Client: The target is an AlpA family phage regulatory protein from Rhodobacterales: MTQNATKSDLDTAARSKSGPDSLNGQTFLRDTQVAQRYGVSRVTIWRWVKDGHAFPKPIKLTDAVTRWKLSDLEAWEAARAAA
The starting binder is a nanobody: QVQLVESGGGLVQAGGSLRLSCAVSGRLLSNAMMGWFRQAPGKEREFVATITRLAGITLYADSVKGRFTISRDTAKNMVFLQMNSLKIEDTALYYCAVRQNVRGDDDSAPSVYDYWGQGTQVTVSS

Modelled complex:
């Protein structure tokens, strides 16, 4: 297993972590972006994942990259507005 | 630049109910946090309740849990506080407040809120 692609992998991961990504029309958000969306801290977002509100769980895009689907967040928001 | 106007205060007997309203005008971000604080004579302004604008997640001071309910109407940019089972100790000037950016983890601290209304008086008599 070569690790010479590690620099290229790190560059990709850094770009993936800098802002919202879009793949096949689906937008993906990292924890800092999700926190900013709801006006709370990153700690609070992870607490919501763990402890309730039926908050959407993130998905793995790769072994090193975990993100929320914007569509999942929007569906959750709509369900809360109806409640 | 956000402006807040509270209404609904007044005189009420202990055990009674009041509903406070806060009309928010100006540019309110979807990620805003909105809240109610109160200040009794001779005391510091204290946290009552907050709600996240987009998600509607609430937080309450222990002294009001089970008696007060915060809610919002995002289409009308309004925030409400339903106050039930009112006690003499609830007498205070009630302020609506808005925070538009995250400032740490303490949503109950008055210092992290950017915009404040003029307040509406709630007086609870025996």
């Amino acid at each position: 297993m070569t690790q010479n692609a590690t620099k290229s992998d790190l560059d990709t991961a850094a770009r993936s972590k800098s802002g919202p990504d879009s793949l096949n029309g689906q937008t993906f958000l990292r924890d800092t972006q999700v926190a900013q969306r709801y006006g709370v801290s990153r700690v609070t977002i992870w607490r919501w994942v763990k402890d309730g509100h039926a908050f959407p769980k993130p998905i793995k895009l790769t072994d090193a990259v975990t993100r929320w689907k914007l569509s999942d967040l929007e569906a959750w928001e709509a369900a809360r507005a109806a409640a | 630049q956000v402006q807040l106007v509270e209404s609904g205060g007044g005189l009420v007997q202990a055990g009674g109910s009041l509903r406070l309203s806060c009309a928010v005008s100006g540019r309110l971000l979807s990620n805003a946090m909105m809240g109610w604080f109160r200040q009794a004579p001779g005391k510091e302004r204290e946290f009552v309740a907050t709600i996240t604008r987009l998600a509607g997640i609430t937080l309450y001071a222990d002294s009001v849990k089970g008696r007060f309910t915060i809610s919002r109407d995002t289409a009308k940019n309004m925030v409400f506080l339903q106050m039930n089972s009112l006690k003499i100790e609830d007498t205070a000037l009630y302020y609506c407040a808005v925070r538009q950016n995250v400032r740490g983890d303490d949503d109950s601290a008055p210092s992290v809120y950017d915009y404040w209304g003029q307040g509406t008086q709630v007086t609870v008599s025996s």
Which site are we looking at?

Consultant: It comprises the target's helical residues Ala35 to Tyr38, Val43, Thr44, Trp48, Trp76, Glu77 and Arg80, plus Gly39 to Ser41 and His53 in loops. Numbering is sequential along each chain, with no antibody scheme. Every structure and outcome here is computed, not measured. The starting nanobody, our first lead, has no reliable placement on the target.

Client: Would the binder change L54V be preferred over that lead?

Consultant: No, the lead is predicted to bind better. Valine shortens this CDR2 side chain, but neither version docks convincingly, so contacts cannot explain the loss.

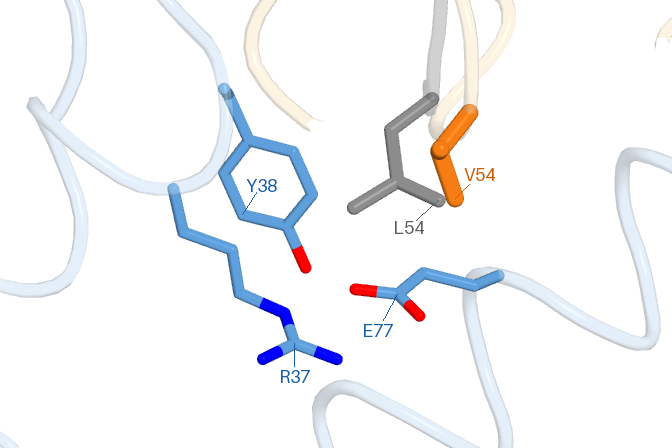
L54V beside target Arg37, Tyr38 and Glu77, with the old side chain gray, the new one orange and target residues blue. Each close-up shows one of several predicted models, with close polar atoms joined by dashes; the text counts only contacts that most of the models share.

Client: With M33L/L54V, is binding tightened or loosened?

Consultant: Loosened, by the look of the prediction. Adding a branched leucine in CDR1 still leaves the placement uncertain.

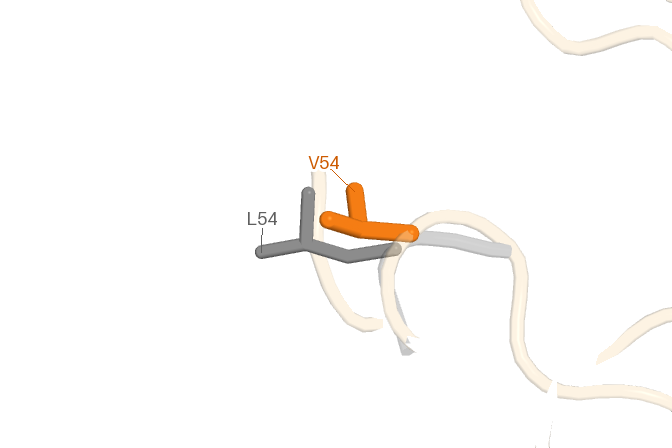
L54V, with the old binder overlaid on the new pose and no target residue near enough to draw.

Client: Is M33L alone likely to gain or lose affinity?

Consultant: Likely to lose it, with no trustworthy pose to show why. We keep the starting sequence.

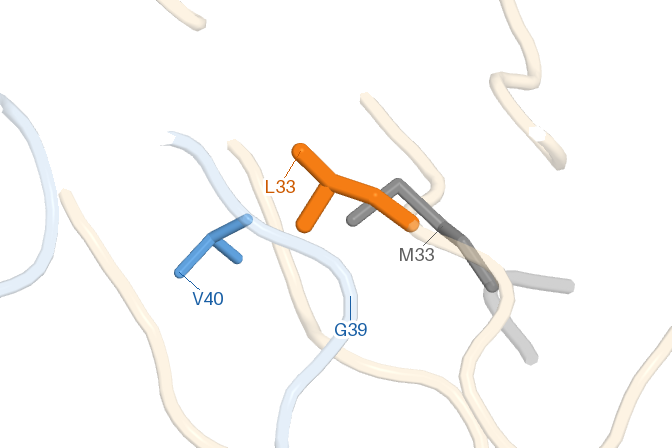
M33L beside target Gly39 and Val40.

Client: After N101G, does binding go down?

Consultant: No, it is predicted to go up. A credible pose emerges, with Gly101 in CDR3 grazing the target's Gly39. Removing the side chain may let the loop bend or approach more closely. This design becomes the current lead.

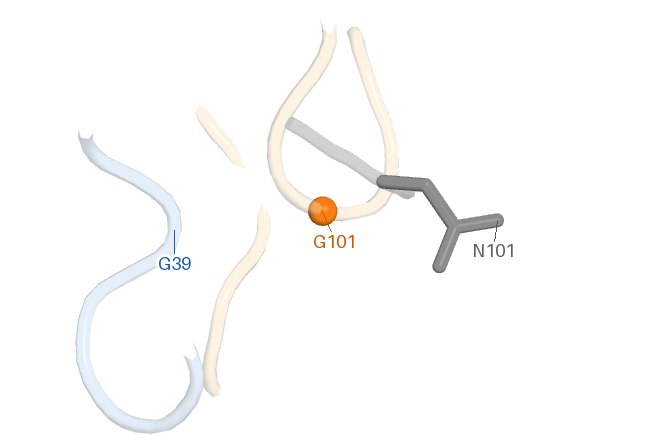
N101G beside target Gly39.

Client: Would adding L54N/V102G make a stronger or weaker candidate?

Consultant: Weaker, the model suggests. In the lead, Leu54 rests against the target's Arg37, Tyr38 and Glu77, while Val102 covers its Gly39 and Val40. The pose becomes uncertain, plausibly because two nonpolar side chains go at once.

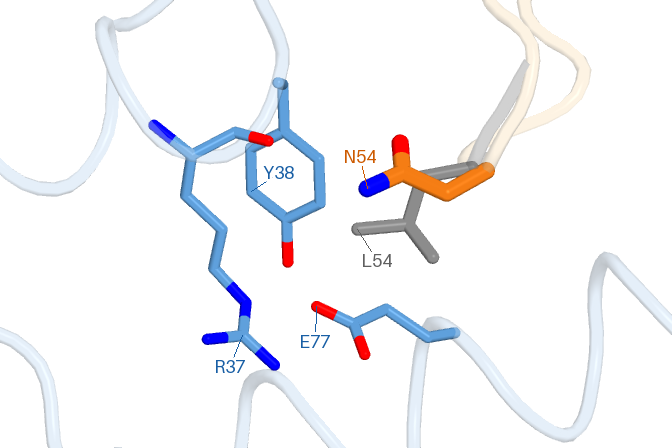
L54N overlaid on the earlier pose, beside target Arg37, Tyr38 and Glu77.

Client: Would I57V be preferred over the current lead?

Consultant: Yes, it is expected to bind better. In CDR2, Ile57 meets the target's Trp48, His53, Trp76 and Arg80. Valine keeps the three aromatic partners and leaves Arg80, which now hydrogen-bonds to the binder's Gly56 backbone. The smaller side chain may make room for that bond. The lead now carries I57V/N101G.

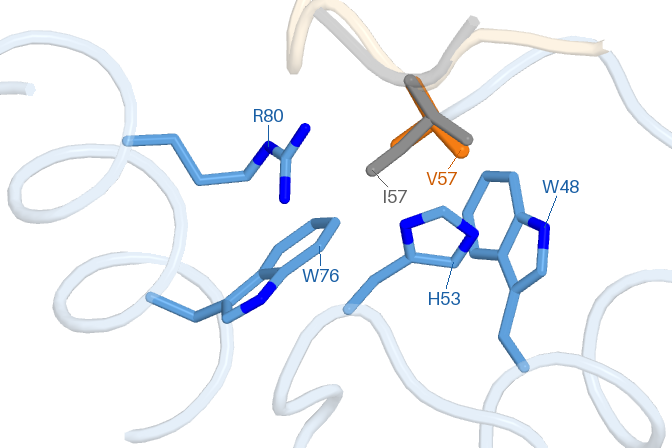
I57V among target Trp48, His53, Trp76 and Arg80.

Client: Does G101L/D105N tighten or loosen binding?

Consultant: It loosens it greatly in the prediction. These CDR3 positions only brush the target's Gly39 and Ser41 in the lead, yet the pose is no longer dependable. Crowding at 101 would fit the earlier gain from glycine, but losing the charge at 105 could also matter.

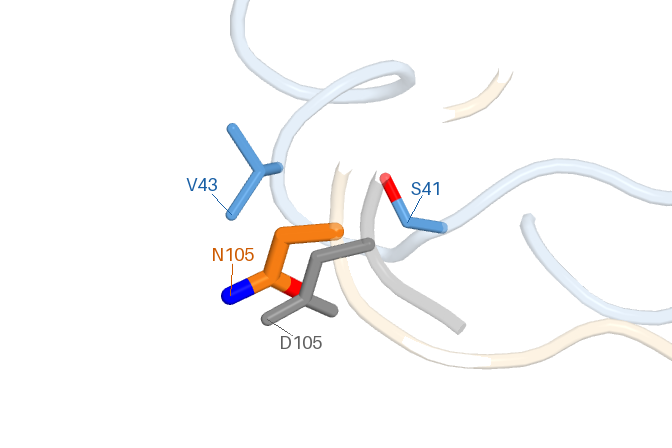
D105N beside target Ser41 and Val43.

Client: On this lead, is L54V likely to gain or lose affinity?

Consultant: Likely to lose a great deal. Leu54 lies against the target's Tyr38 and Glu77, and valine leaves no convincing pose. Leucine's reach and shape probably matter, beyond simply being hydrophobic.

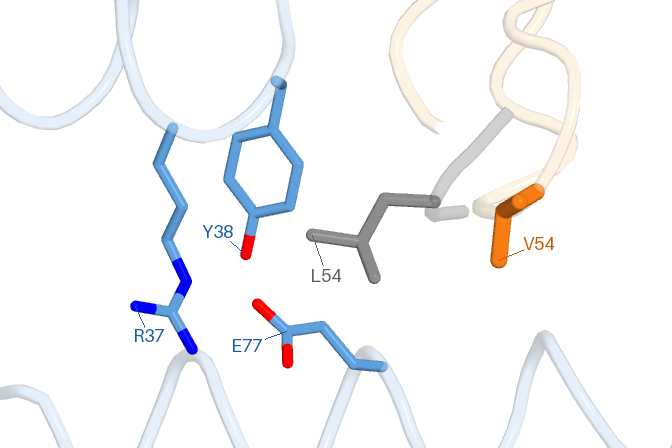
L54V beside target Arg37, Tyr38 and Glu77.

Client: Does binding drop with T52S?

Consultant: Yes, predicted binding drops sharply. Thr52 in CDR2 sits against the target's Trp48, and with serine the placement becomes doubtful. The hydroxyl remains, so the missing methyl probably helps pack against the ring or shape the loop.

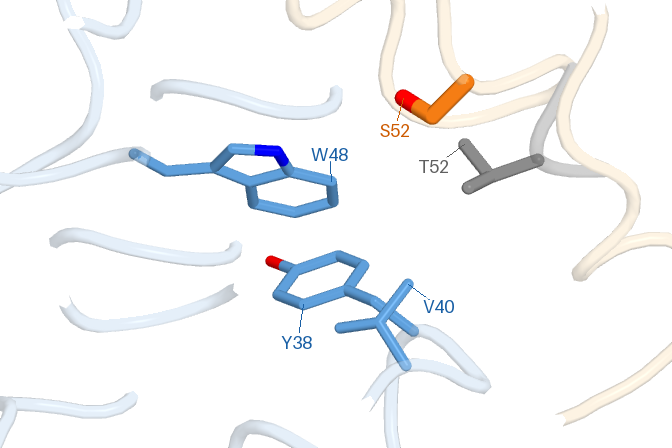
T52S beside target Tyr38, Val40 and Trp48.

Client: Is M33L/G56A a stronger or weaker candidate?

Consultant: Stronger, as modelled. Residue 33 still skims the target's Gly39 and Val40, and residue 56 keeps its backbone bond to Arg80. Elsewhere, the binder's Val102 gains contact with Gln36, and its Asp105 backbone and Asp107 gain hydrogen bonds to Ser41. Its Asn31 and Ala55 stop packing against Tyr38.

Alanine may stiffen CDR2, but neither change can take the credit: M33L alone was unfavorable on the starting sequence, and G56A is untested alone. Both join the lead.

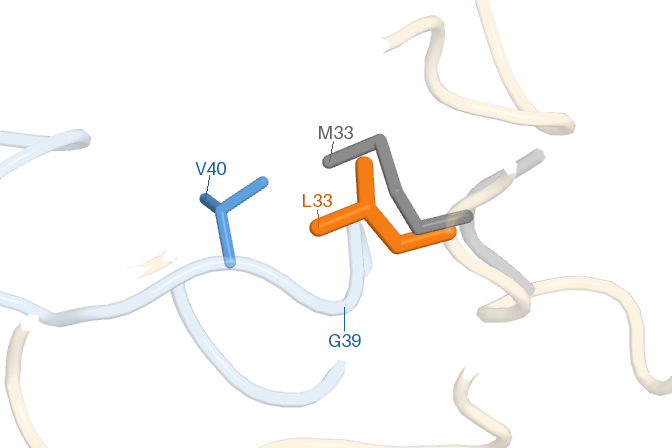
M33L beside target Gly39 and Val40.

Client: Would T52V/D107E be preferred over the current lead?

Consultant: No, the lead is predicted to bind far better. Thr52 contacts the target's Trp48. Asp107, in CDR3, nestles against Val40 and Ser41, hydrogen-bonding to Thr44 and to Ser41's backbone and side chain. The new design has no secure pose. Glutamate may be too long for that network, or position 52 may need its hydroxyl.

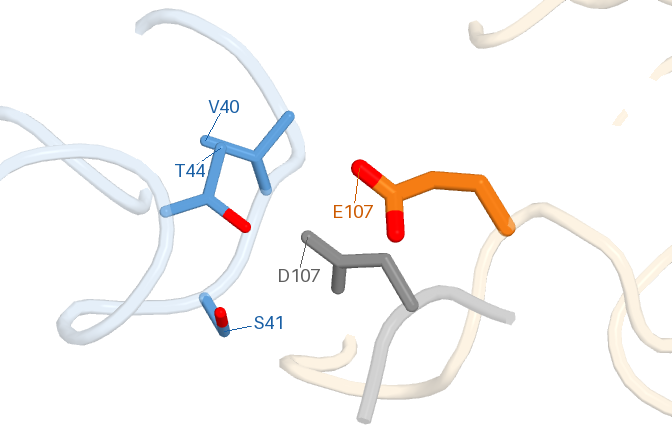
D107E beside target Val40, Ser41 and Thr44.

Client: With L28T, is binding tightened or loosened?

Consultant: Seemingly neither, in the model. Neither side chain at this CDR1 position makes lasting contact with the target. The binder's Leu54 picks up Arg37 without clear benefit, and the lead stays.

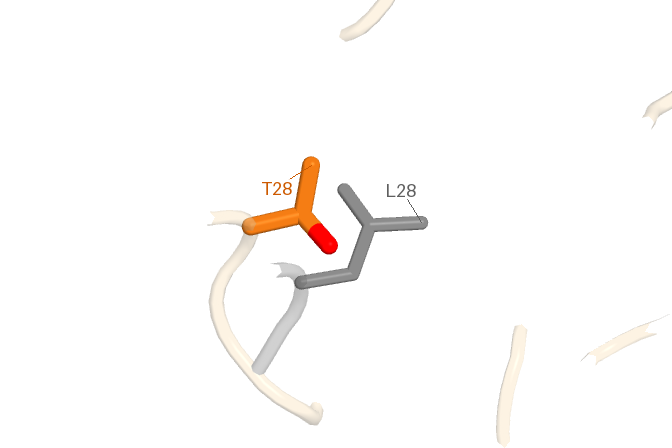
L28T, with no target residue near enough to draw.

Client: Is A55G likely to gain or lose affinity?

Consultant: Likely to lose much of it. Glycine keeps this CDR2 residue's backbone bond to the target's Arg80 but loses alanine's packing against Trp76. The binder's Asp105 also loses its bond to Ser41. That methyl may both fill a small space and steady the loop.

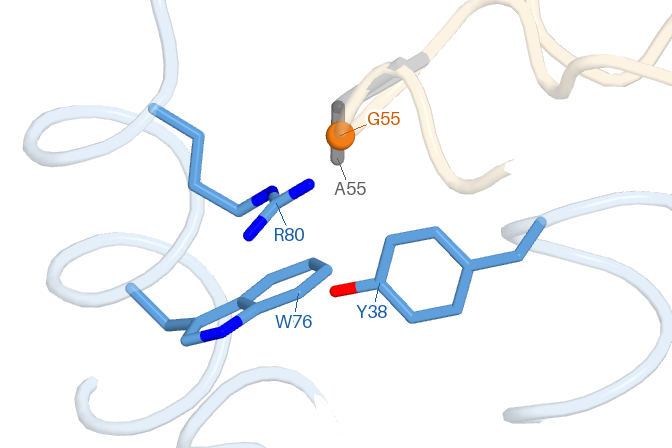
A55G beside target Tyr38, Trp76 and Arg80.

Client: After S30D/D107L, does binding go down?

Consultant: Yes, steeply in the prediction, and the pose becomes unreliable. Ser30 in CDR1 has no regular target partner, whereas leucine cannot reproduce Asp107's side-chain bonds to the target's Ser41 and Thr44. That makes D107L the likelier cause, though the pair cannot prove it.

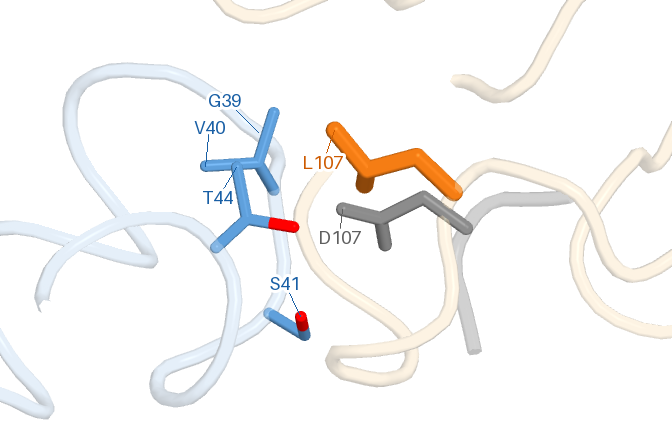
D107L overlaid on the earlier pose, beside target Gly39, Val40, Ser41 and Thr44.

Client: Would T58D be a stronger or weaker candidate?

Consultant: Neither; it is computed to be about equivalent. Both side chains only graze the target's His53, so this edge of CDR2 seems to tolerate a charge. We keep threonine.

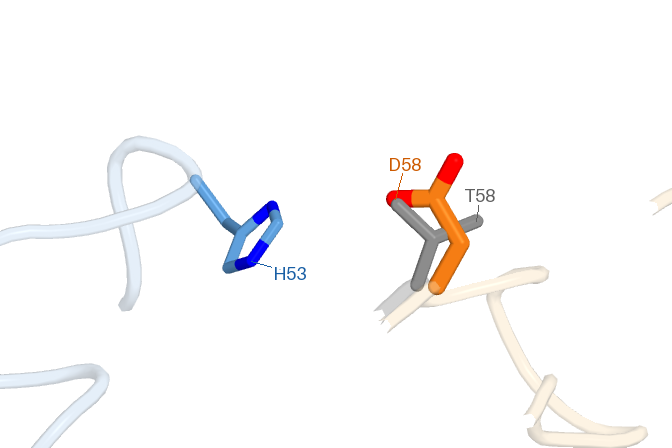
T58D beside target His53.

Client: Would G104K be preferred over the current lead?

Consultant: No, the lead is expected to bind better. Lysine loses glycine's light touch on the target's Ser41, and the neighboring Asp105 loses its backbone bond there. This CDR3 turn may rely on glycine's flexibility.

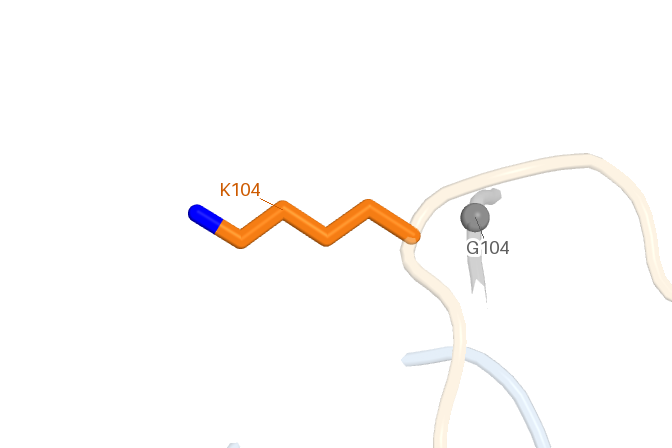
G104K, with no target residue near enough to draw.

Client: Does A55W tighten or loosen binding?

Consultant: It loosens predicted binding considerably. Tryptophan keeps the target's Trp76 and the bond to Arg80, and adds packing against Tyr38, Glu77 and Arg80. The binder's Thr58 backbone also gains a bond to His53. But Leu54 loses both Tyr38 and Glu77, so the large ring seems to displace a better-fitting neighbor.

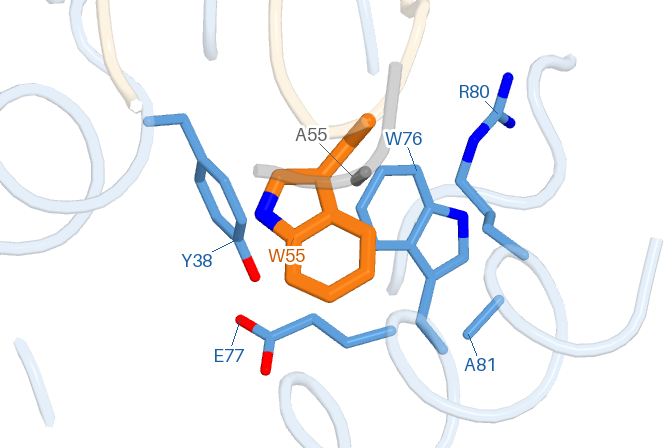
A55W among target Tyr38, Trp76, Glu77, Arg80 and Ala81.

Client: Is N31P likely to gain or lose affinity?

Consultant: Likely to lose it. Asn31 in CDR1 hydrogen-bonds to the backbone of the target's Gln36, while proline has no donor and makes no persistent contact. Leu54 gains Arg37, apparently without compensating.

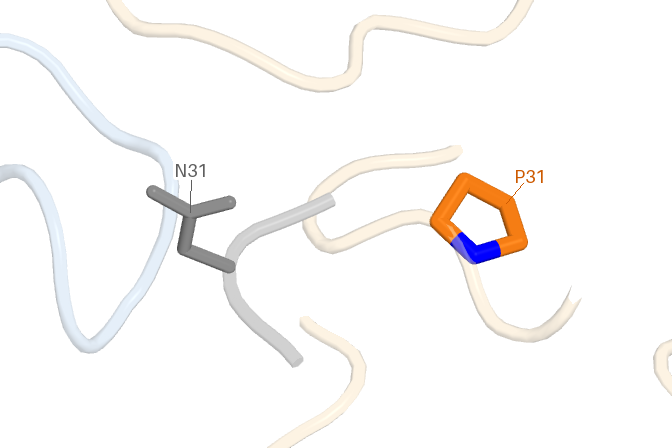
N31P, with the old binder overlaid on the new pose and no target residue near enough to draw.

Client: Which design is best overall?

Consultant: The one carrying M33L/G56A/I57V/N101G: QVQLVESGGGLVQAGGSLRLSCAVSGRLLSNALMGWFRQAPGKEREFVATITRLAAVTLYADSVKGRFTISRDTAKNMVFLQMNSLKIEDTALYYCAVRQGVRGDDDSAPSVYDYWGQGTQVTVSS
It is predicted to bind far better than the start, though its modelled interface is only moderately certain.

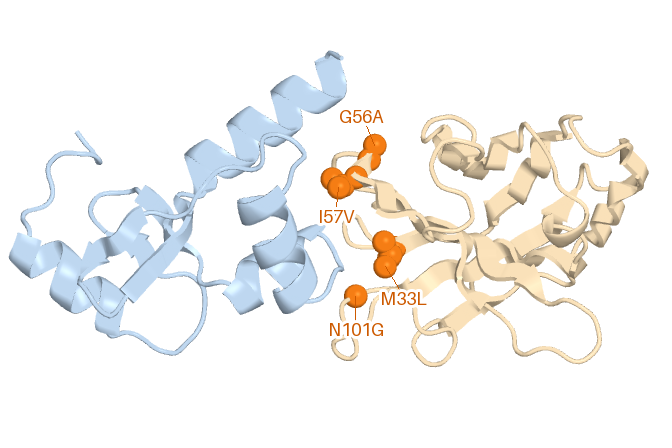
The whole final complex, with the target pale blue, the binder pale orange and the changed side chains as orange spheres.

Client: What does this target want from a binder?

Consultant: The predictions favor closely sized CDR2 side chains against its aromatic residues: Thr52 on Trp48, Leu54 on Tyr38 and Glu77, Ala55 on Trp76, and Val57 among Trp48, His53 and Trp76. The backbones of Ala55 and Ala56 hold the target's Arg80.

In CDR3, they favor glycine at 101 and 104. The best design places nonpolar Val102 over the target's Gln36, Gly39 and Val40, and short, polar Asp107 at Ser41 and Thr44, though these two were only changed in pairs. Further hydrogen bonds link the binder's Arg99 to the Gly39 backbone, its Asp105 backbone to Ser41, and its Asn31 to the Gln36 backbone.

Binder positions 28 and 58 appear tolerant. The predictions argue against trimming 52, 54 or 55, adding bulk at 55 or in the CDR3 turn, and giving up the hydrogen bonds at 31 or 107.